Designing a minibinder against a bacterial DUF4252 protein

Our target is a bacterial DUF4252 domain-containing protein, with this sequence: MKRTLLIFLLLPFLSFCQTENKSFTFQGLNWGDTETKVKSTIEDLETASNGLTKTTVINNLNAELLLQVNNDALERISYTFTEQHGNENVYIEDLKKVKDLLTKRYGTPAVDELKWNNDLLKNDESRYGMAVSSGHLEYIATWSLPDTYIILNLASDQSKITHTLVYKSIKN

Our starting design is a helical minibinder of 84 residues: GEEEEEERERRRRRMRRELREARREYRRRVREINREAGGEEGRRRRAELRARFLLYFIARAILLNDDDDLIERLKREAEEYLAQ

This is the structural model for those sequences.
């Protein structure tokens, strides 16, 4: 009886406290906020062709923040990490640090996959950074909140490693 | 212009190819579950697998294309494939 009660309390707590009773917030912003609200809330934003952007640091990693306001409503926020490493395995360490942060905040990711497009290096973990840069390997993790998809990705684009975190509003 | 439209078409073709590949993997995993588990356990494992594949499709669409109308169309196509 006592053990059954403990299990019951943990399951509802994890489910309700993380997602169902609160809208997603980002640094004081909510989905649907106007461009004026975004500019007044986050300092030093610059206007670019694809949104409002800022060089920043998150989790001790250099990144470019991009906030996209469509029809005067905030609907997508992304970080493009700008770290440059001689050892390509360090990009995987960066990804794992961000994944740990997101897991602490939002719980276990619903998708947490290594996608092998070519498995030549699969049995040699010391070369996984090279596998990413060559396009053989991609990391992807996702969280699904009631009003938000969160996607963390490490991949390559034309042999350049790309490390991206995206928050996307879910339209109802 | 024409270059932007061609790029959108290339992204759509890539997404459709990835969707077909993912559908084949999904069906393979369903067959494995059917061999290994029946009853409530089999139903639970298939439901979890379907949820994970749907979320993976949505994530791919968001990463590959930020056009909401195209993303929604690909979500519906993924749901149709998985419902077969």
């Amino acid at each position: 009886m006592k053990r059954t009660l403990l299990i019951f309390l943990l399951l509802p707590f994890l489910s309700f406290c993380q997602t169902e009773n609160k809208s997603f917030t980002f640094q004081g912003l909510n989905w649907g906020d106007t461009e004026t609200k975004v500019k007044s809330t986050i300092e030093d934003l610059e206007t670019a062709s694809n949104g409002l952007t800022k060089t920043t640091v998150i989790n001790n990693l250099n990144a470019e923040l991009l906030l996209q306001v469509n029809n005067d409503a905030l609907e997508r926020i992304s970080y493009t990490f700008t770290e440059q490493h001689g050892n390509e395995n360090v990009y995987i360490e960066d990804l794992k640090k961000v994944k740990d942060l997101l897991t602490k905040r939002y719980g276990t990711p619903a998708v947490d996959e290594l996608k092998w497009n070519n498995d030549l290096l699969k049995n040699d973990e010391s070369r996984y950074g090279m596998a990413v840069s060559s396009g053989h390997l991609e990391y992807i993790a996702t969280w699904s909140l009631p009003d938000t998809y969160i996607i963390l990705n490490l991949a390559s684009d034309q042999s350049k490693i790309t490390h991206t975190l995206v928050y996307k509003s879910i339209k109802n | 212009g024409e270059e932007e439209e061609e790029e959108r078409e290339r992204r759509r073709r890539r997404m459709r190819r990835e969707l077909r590949e993912a559908r084949r993997e999904y069906r393979r995993r369903v067959r494995e579950i059917n061999r290994e588990a029946g009853g409530e356990e089999g139903r639970r494992r298939r439901a979890e697998l379907r949820a994970r594949f749907l979320l993976y499709f949505i994530a791919r669409a968001i990463l590959l294309n930020d056009d909401d109308d195209l993303i929604e169309r690909l979500k519906r196509e993924a749901e149709e494939y998985l419902a077969q």

The site lies across the target's β-strands. Every structure and every change in binding described here is a computational prediction, and none is an experimental observation.

The binder lays its second helix on these strands. Its Leu55, Tyr56, Ile58, Ala59, Ile62 and Leu63 cover a largely hydrophobic patch that includes target Val111, Ile140, Tyr149 and Ile151. Around the rim, binder Arg52 forms a salt bridge with target Glu113, binder Arg60 with target Glu138, and binder Asp68 with target Lys168 and Lys171. All substitutions are in the binder, and each variant is built on and compared with the best design so far, which we call the template.

We begin with Y56F, R60I, I62L and D68E, which together are strongly disfavored by the calculation. The variant cannot be placed reliably on the target, so we have no new contacts to read. Isoleucine cannot replace the salt bridge from binder Arg60 to target Glu138, but that is only one possible cause.

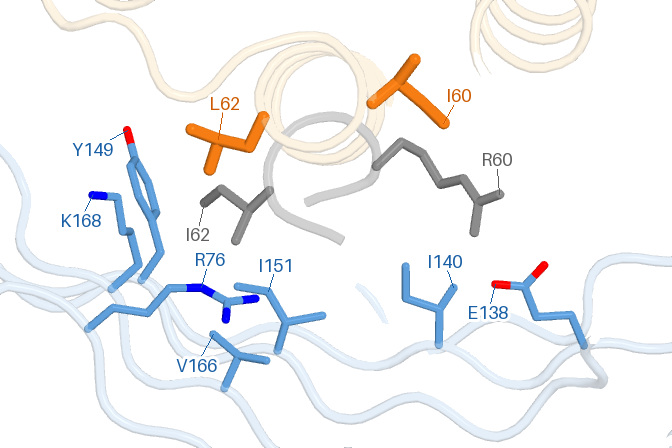
I62L and R60I, laid onto the template's pose near target Arg76, Glu138, Tyr149 and Ile151, with old side chains gray, new ones orange and target residues blue. In every panel, a dashed line is a polar contact in that particular model; the text goes by what most predictions agree on, which may be fewer bonds.

With A59N, R60K and L63Q, the prediction is essentially unchanged, and the template stays. The pose, however, is different. Binder residue 59 moves from target Ile151 to Gly135, while residues 60 and 63 lose their steady partners. This tie tells us little about whether polar groups suit the original patch.

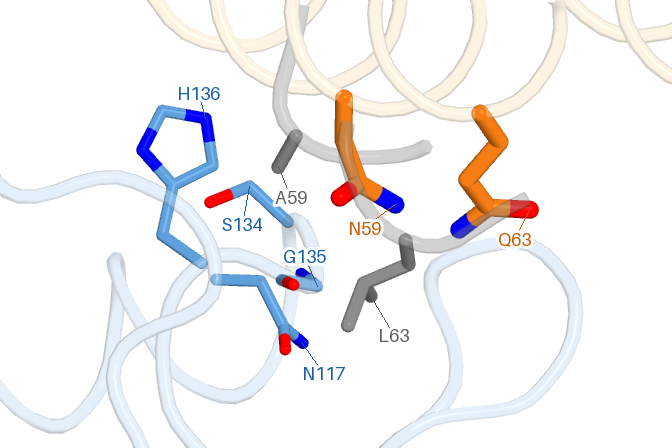
A59N and L63Q, with the old binder laid onto the new pose, near target Asn117, Ser134, Gly135 and His136.

The variant carrying R52P, L63V and D66E comes out behind in the prediction. In a shifted pose, binder Pro52 loses the bridge to target Glu113, and Glu66 loses the contact with target Arg76. Binder Val63 keeps target Ile151 and Asn153 but no longer reaches Ile140, although binder Ile62 gains target Val166. Proline's strain on a helix and valine's shorter reach could both contribute.

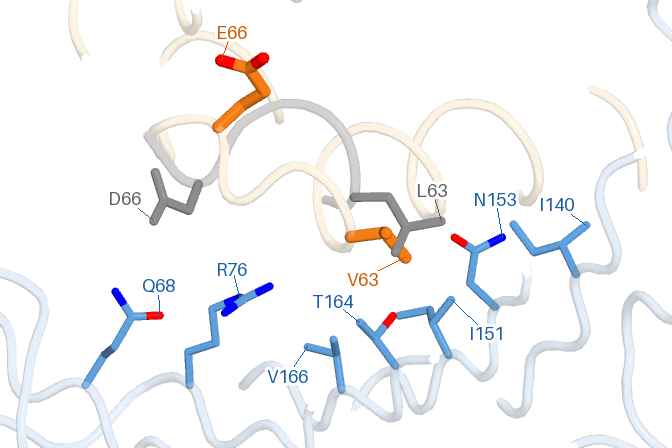
L63V and D66E beside target Arg76, Ile140, Ile151 and Asn153.

D66R alone makes no real difference to the calculation and is not kept. Asp66, in a binder loop, rests against target Arg76, whereas the new arginine finds no lasting partner and the pose shifts. Since even a charge reversal is tolerated, that contact probably contributes little.

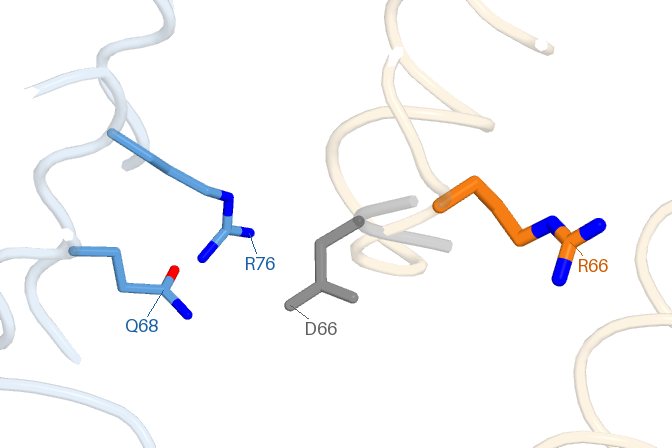
D66R with target Gln68 and Arg76.

For R52G, the predicted effect is neutral. The salt bridge to target Glu113 disappears, and the glycine merely grazes target Val111. The bridge seems dispensable, perhaps because water competes well for charges at the edge of an interface. Its loss alone is therefore unlikely to explain the variant containing R52P.

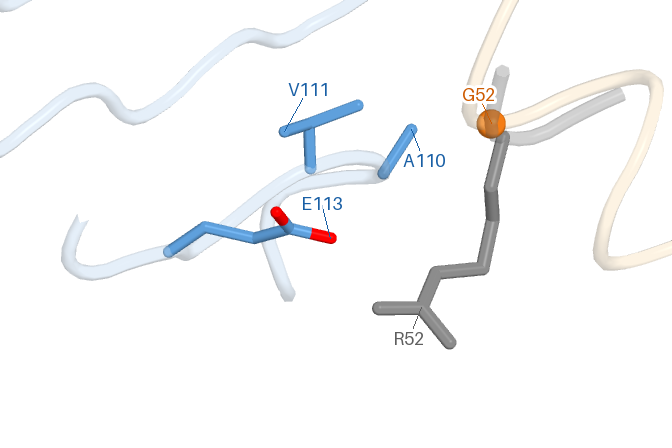
R52G next to target Ala110, Val111 and Glu113.

E9R comes out level with the template in the prediction. This position in the binder's first helix has no persistent contact with the target as either glutamate or arginine, though the pose moves. We keep the starting design.

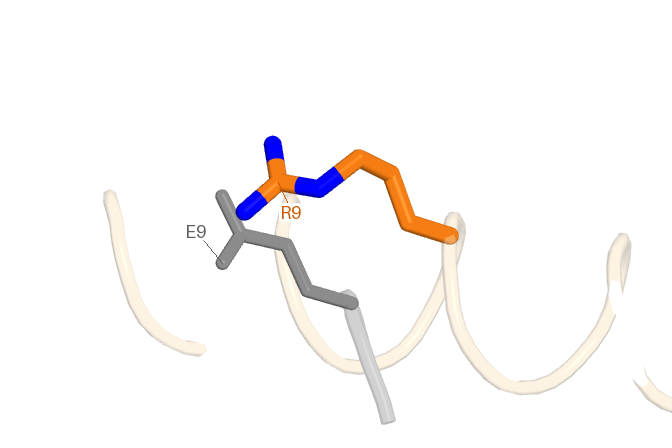
E9R, with no target residue near enough to be drawn.

Now take L55F, Y56K, I58E and D68Y, whose predicted effect is strongly negative. No trustworthy pose emerges. In the template, binder Leu55 and Ile58 lean on target Tyr149, and binder Tyr56 covers target Val111 and Ile140. Putting charges on this face while removing the acid that pairs with the target's lysines plausibly costs too much, though we cannot divide the blame.

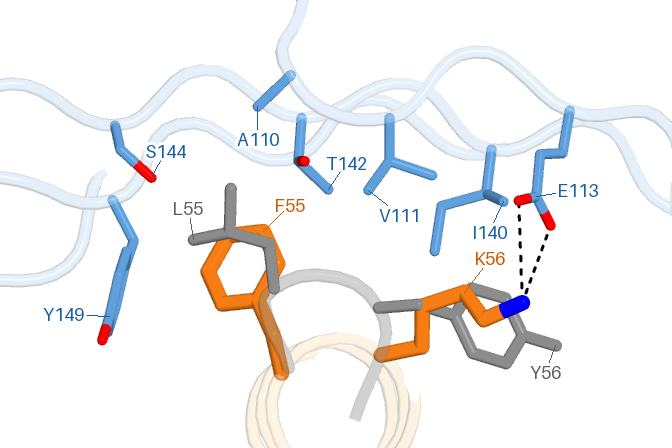
L55F and Y56K near target Val111, Glu113, Ile140 and Tyr149.

D68E on its own is favored by the calculation and becomes the template. In the binder's third helix, Asp68 pairs with target Lys168 and Lys171, while Glu68 keeps only the Lys168 bridge and remains near the like charge of target Glu75. The longer side chain may pair more comfortably, but the contacts do not explain the gain. The first variant's loss evidently involves its other substitutions.

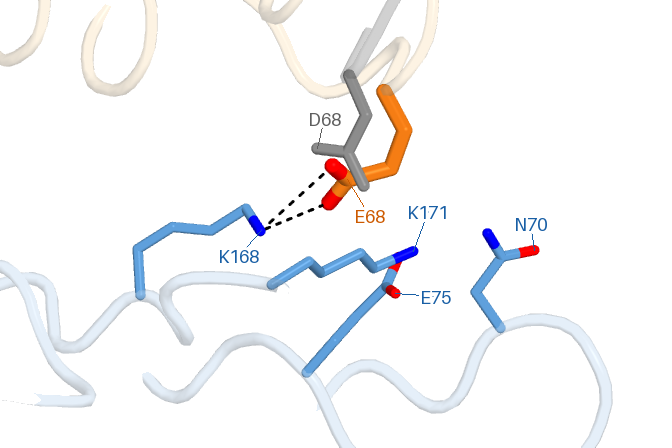
D68E among target Asn70, Glu75, Lys168 and Lys171.

Combining I62V, L63F and E68R puts the design far behind in the prediction, with no dependable placement on the target. In the template, binder Ile62 and Leu63 both touch target Ile151, and these substitutions shrink one and enlarge the other. Binder Arg68 would also bring a positive charge toward target Lys168. Poor fit, repulsion or both may be responsible.

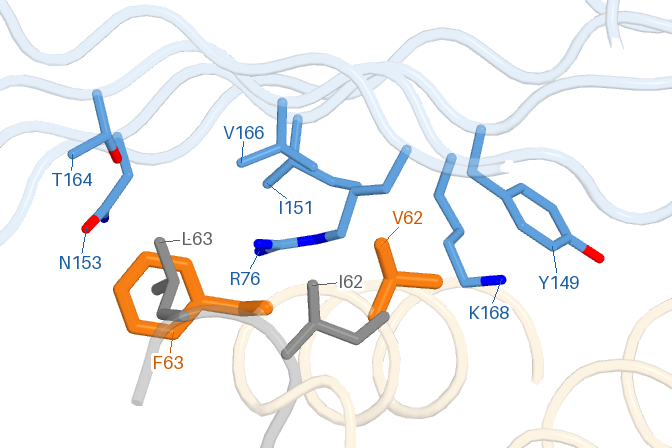
I62V and L63F near target Tyr149, Ile151, Asn153 and Lys168.

R11N, A59L, D66Y and E68Q are, as a set, heavily disfavored by the calculation. Binder Ala59 sits against target Thr142 and Ile151, and leucine there retains only Ile151. The pose shifts, drawing binder Leu55 away from target Val111 and Ser144. Binder Gln68 offers target Lys168 a hydrogen bond in place of a salt bridge, while binder Asn11 and Tyr66 have no steady partners. The leucine may wedge the helix out of place, but the lost charge could matter too.

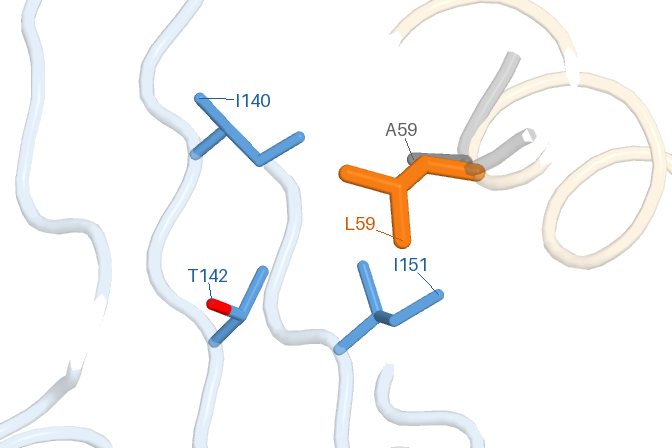
A59L facing target Ile140, Thr142 and Ile151.

The predicted effect of R10H, L55I and E68K is negative. Binder position 10 stays out of contact. At binder position 55, isoleucine keeps target Val111 and gains Thr142 but gives up Ser144 and Tyr149. Binder Lys68 loses the bridge to target Lys168 and lies against target Asn172 instead. Either interface change could account for the decline.

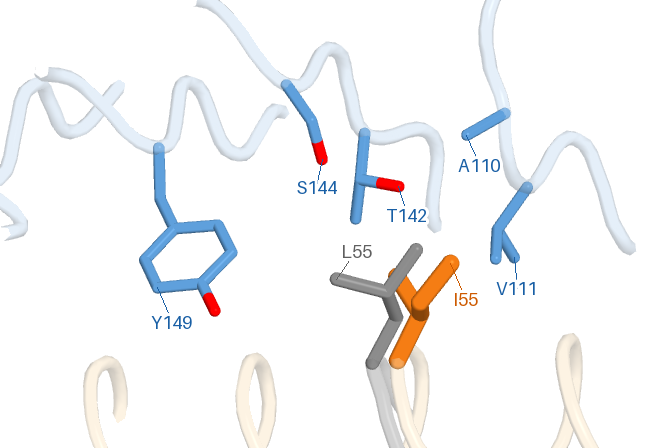
L55I with target Val111, Thr142, Ser144 and Tyr149.

A variant with R11K, N65R and D66G is disfavored by the calculation. In the binder's loop, Asn65 makes a backbone hydrogen bond to target Arg76, whereas Arg65 lies against that residue, bringing positive charges together. Binder Gly66 loses light contacts with target Gln68 and Arg76, binder Leu55 loses target Val111, and binder position 11 remains uninvolved. Repulsion is a reasonable suspect, as is a more flexible loop.

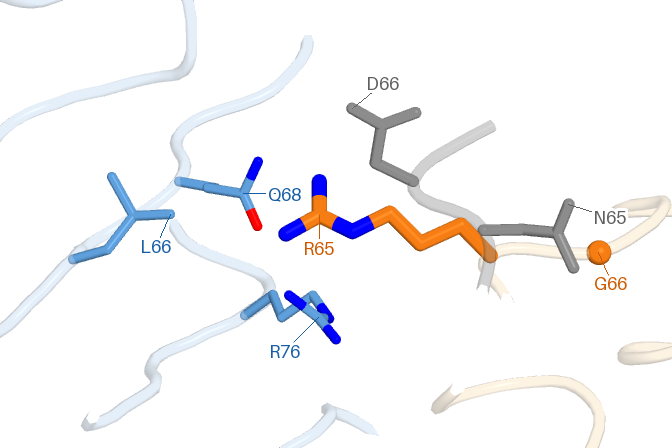
N65R and D66G beside target Leu66, Gln68 and Arg76.

L63I, a single substitution, comes out far behind in the prediction. Isoleucine touches the same target residues as leucine: Ile140, Ile151 and Asn153. Yet the pose shifts, binder Leu55 loses target Ser144 and Tyr149, and binder Arg52 loses a hydrogen bond to the backbone of target Ala110. Isoleucine branches closer to the backbone, and that shape may reseat the whole helix. The earlier variant with valine, which branches the same way, also shifts and falls behind.

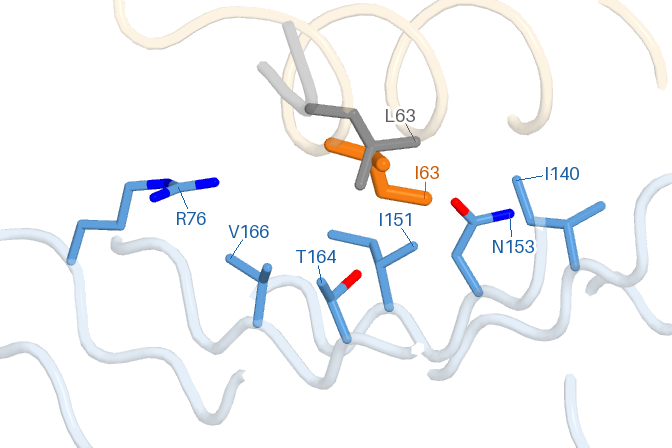
L63I against target Ile140, Ile151, Asn153 and Val166.

For R14E, R29E and N65F, the predicted effect is positive, and all three enter the template. Binder positions 14 and 29, in the first helix, have no stable target contact before or after. Binder Phe65 preserves the hydrogen bond to target Arg76, which uses the binder's backbone, while binder Arg52 loses its bond to target Ala110. These contacts do not explain the improvement. The glutamates might ease repulsion within an arginine-rich helix, but no substitution is tested alone.

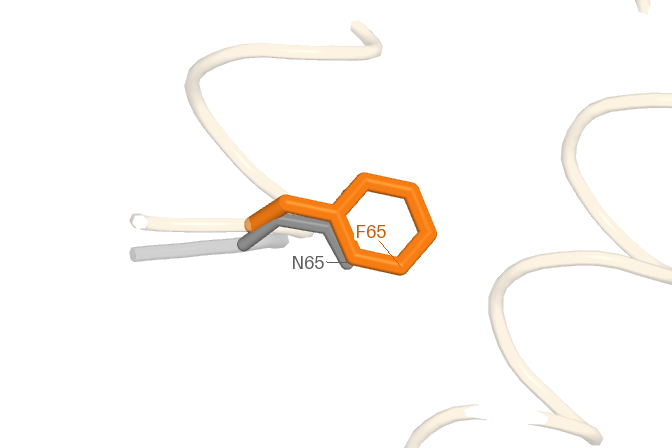
N65F, with no target residue close enough to appear.

G42A, R43E, F57Y and E68D come out ahead in the prediction and are carried forward together. The first three lie in the binder's second helix without engaging the target. Back as aspartate, binder residue 68 again bridges to target Lys171 as well as Lys168. We cannot credit that reversal, since glutamate is preferred when tested alone in the starting design. The gain could instead come from within the binder, as alanine generally supports a helix better than glycine.

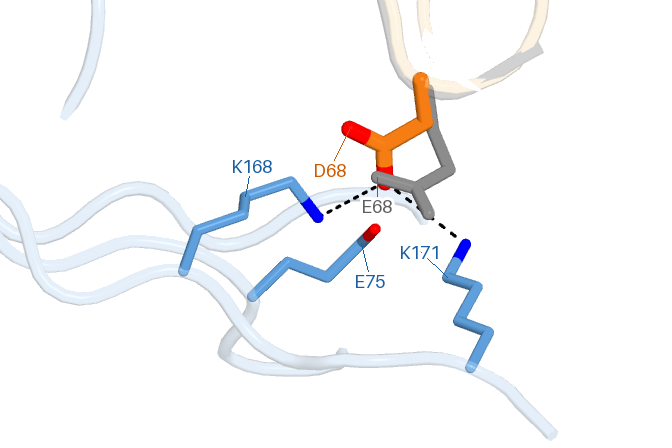
E68D with target Glu75, Lys168 and Lys171.

The calculation is indifferent to E21D, Y56K, L64K and D69E, so the template stands. Of these binder positions, only 56 meets the target. Tyrosine there covers target Val111 and Ile140, while lysine keeps Val111 and forms a salt bridge with target Glu113. Elsewhere, binder Glu18 loses its bridge to target Lys115, and binder Ala59 loses target Thr142. Gains and losses may roughly cancel.

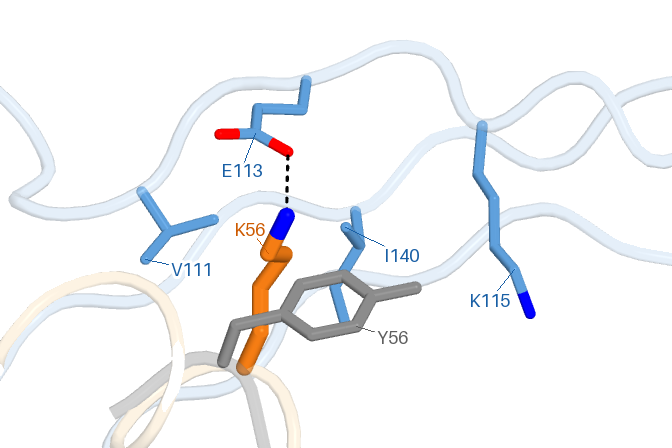
Y56K near target Val111, Glu113, Lys115 and Ile140.

With E18K, L55N and I62L, the predicted effect is large and negative. Binder Leu55 nestles among target Val111, Thr142, Ser144 and Tyr149, and asparagine trades all that packing for a hydrogen bond to Ser144. Binder residue 18 switches from target Lys115 to Asn117 and Glu138, while binder Leu62 keeps the partners isoleucine has. Lost hydrophobic packing at position 55 is the likeliest explanation, although it is not isolated.

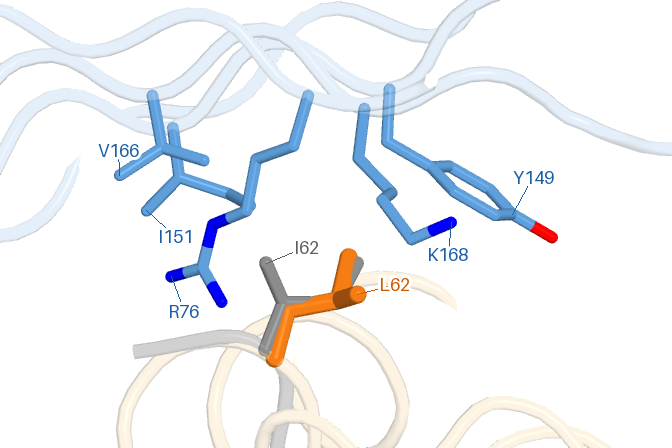
I62L among target Arg76, Tyr149, Ile151 and Lys168.

The best design overall is thus the template obtained with G42A, R43E, F57Y and E68D: GEEEEEERERRRREMRRELREARREYRREVREINREAGGEEAERRRAELRARFLLYYIARAILLFDDDDLIERLKREAEEYLAQ

It comes out far ahead of the start in the prediction, with a confidently modelled interface. It differs by R14E, R29E, G42A, R43E, F57Y and N65F, with binder position 68 back at aspartate.

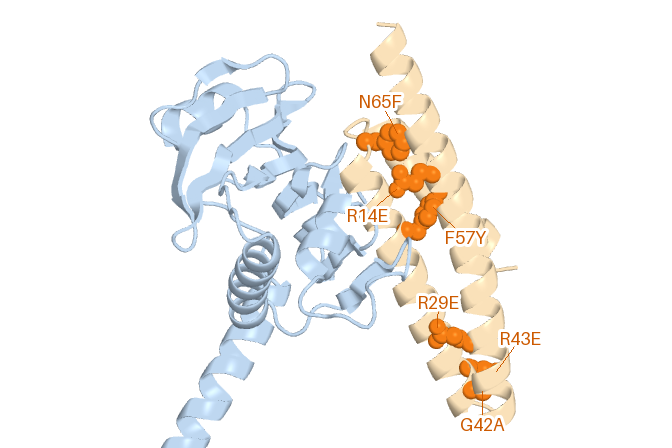
The whole final complex, with the target pale blue, the binder pale orange and side chains that differ from the start as orange spheres.

So what does this target want? The predictions favor a helix whose hydrophobic face closely fits target Val111, Ile140, Thr142, Tyr149 and Ile151. On the binder, that means leucine at 55 and 63, isoleucine at 58 and 62, and a small alanine at 59. The evidence is most direct for Leu63, while the others rest on contacts and combined substitutions. Binder position 56 carries tyrosine, though lysine is tolerated in one combination.

At the rim, the predictions favor an acid, aspartate or glutamate, at binder position 68 facing target Lys168. The best design also has backbone hydrogen bonds from binder residues 62 and 65 to target Arg76, and salt bridges from binder Glu18 and Arg60 to target Lys115 and Glu138, respectively. Binder positions 52 and 66 appear more forgiving.

The disfavored variants suggest what to avoid in the binder: branching near the backbone at 63, a bulky hydrophobe at 59, a small polar residue at 55, a positive charge at 65, and loss of the acid at 68. Every predicted gain leaves the central hydrophobic face intact and changes the rim or positions away from the target.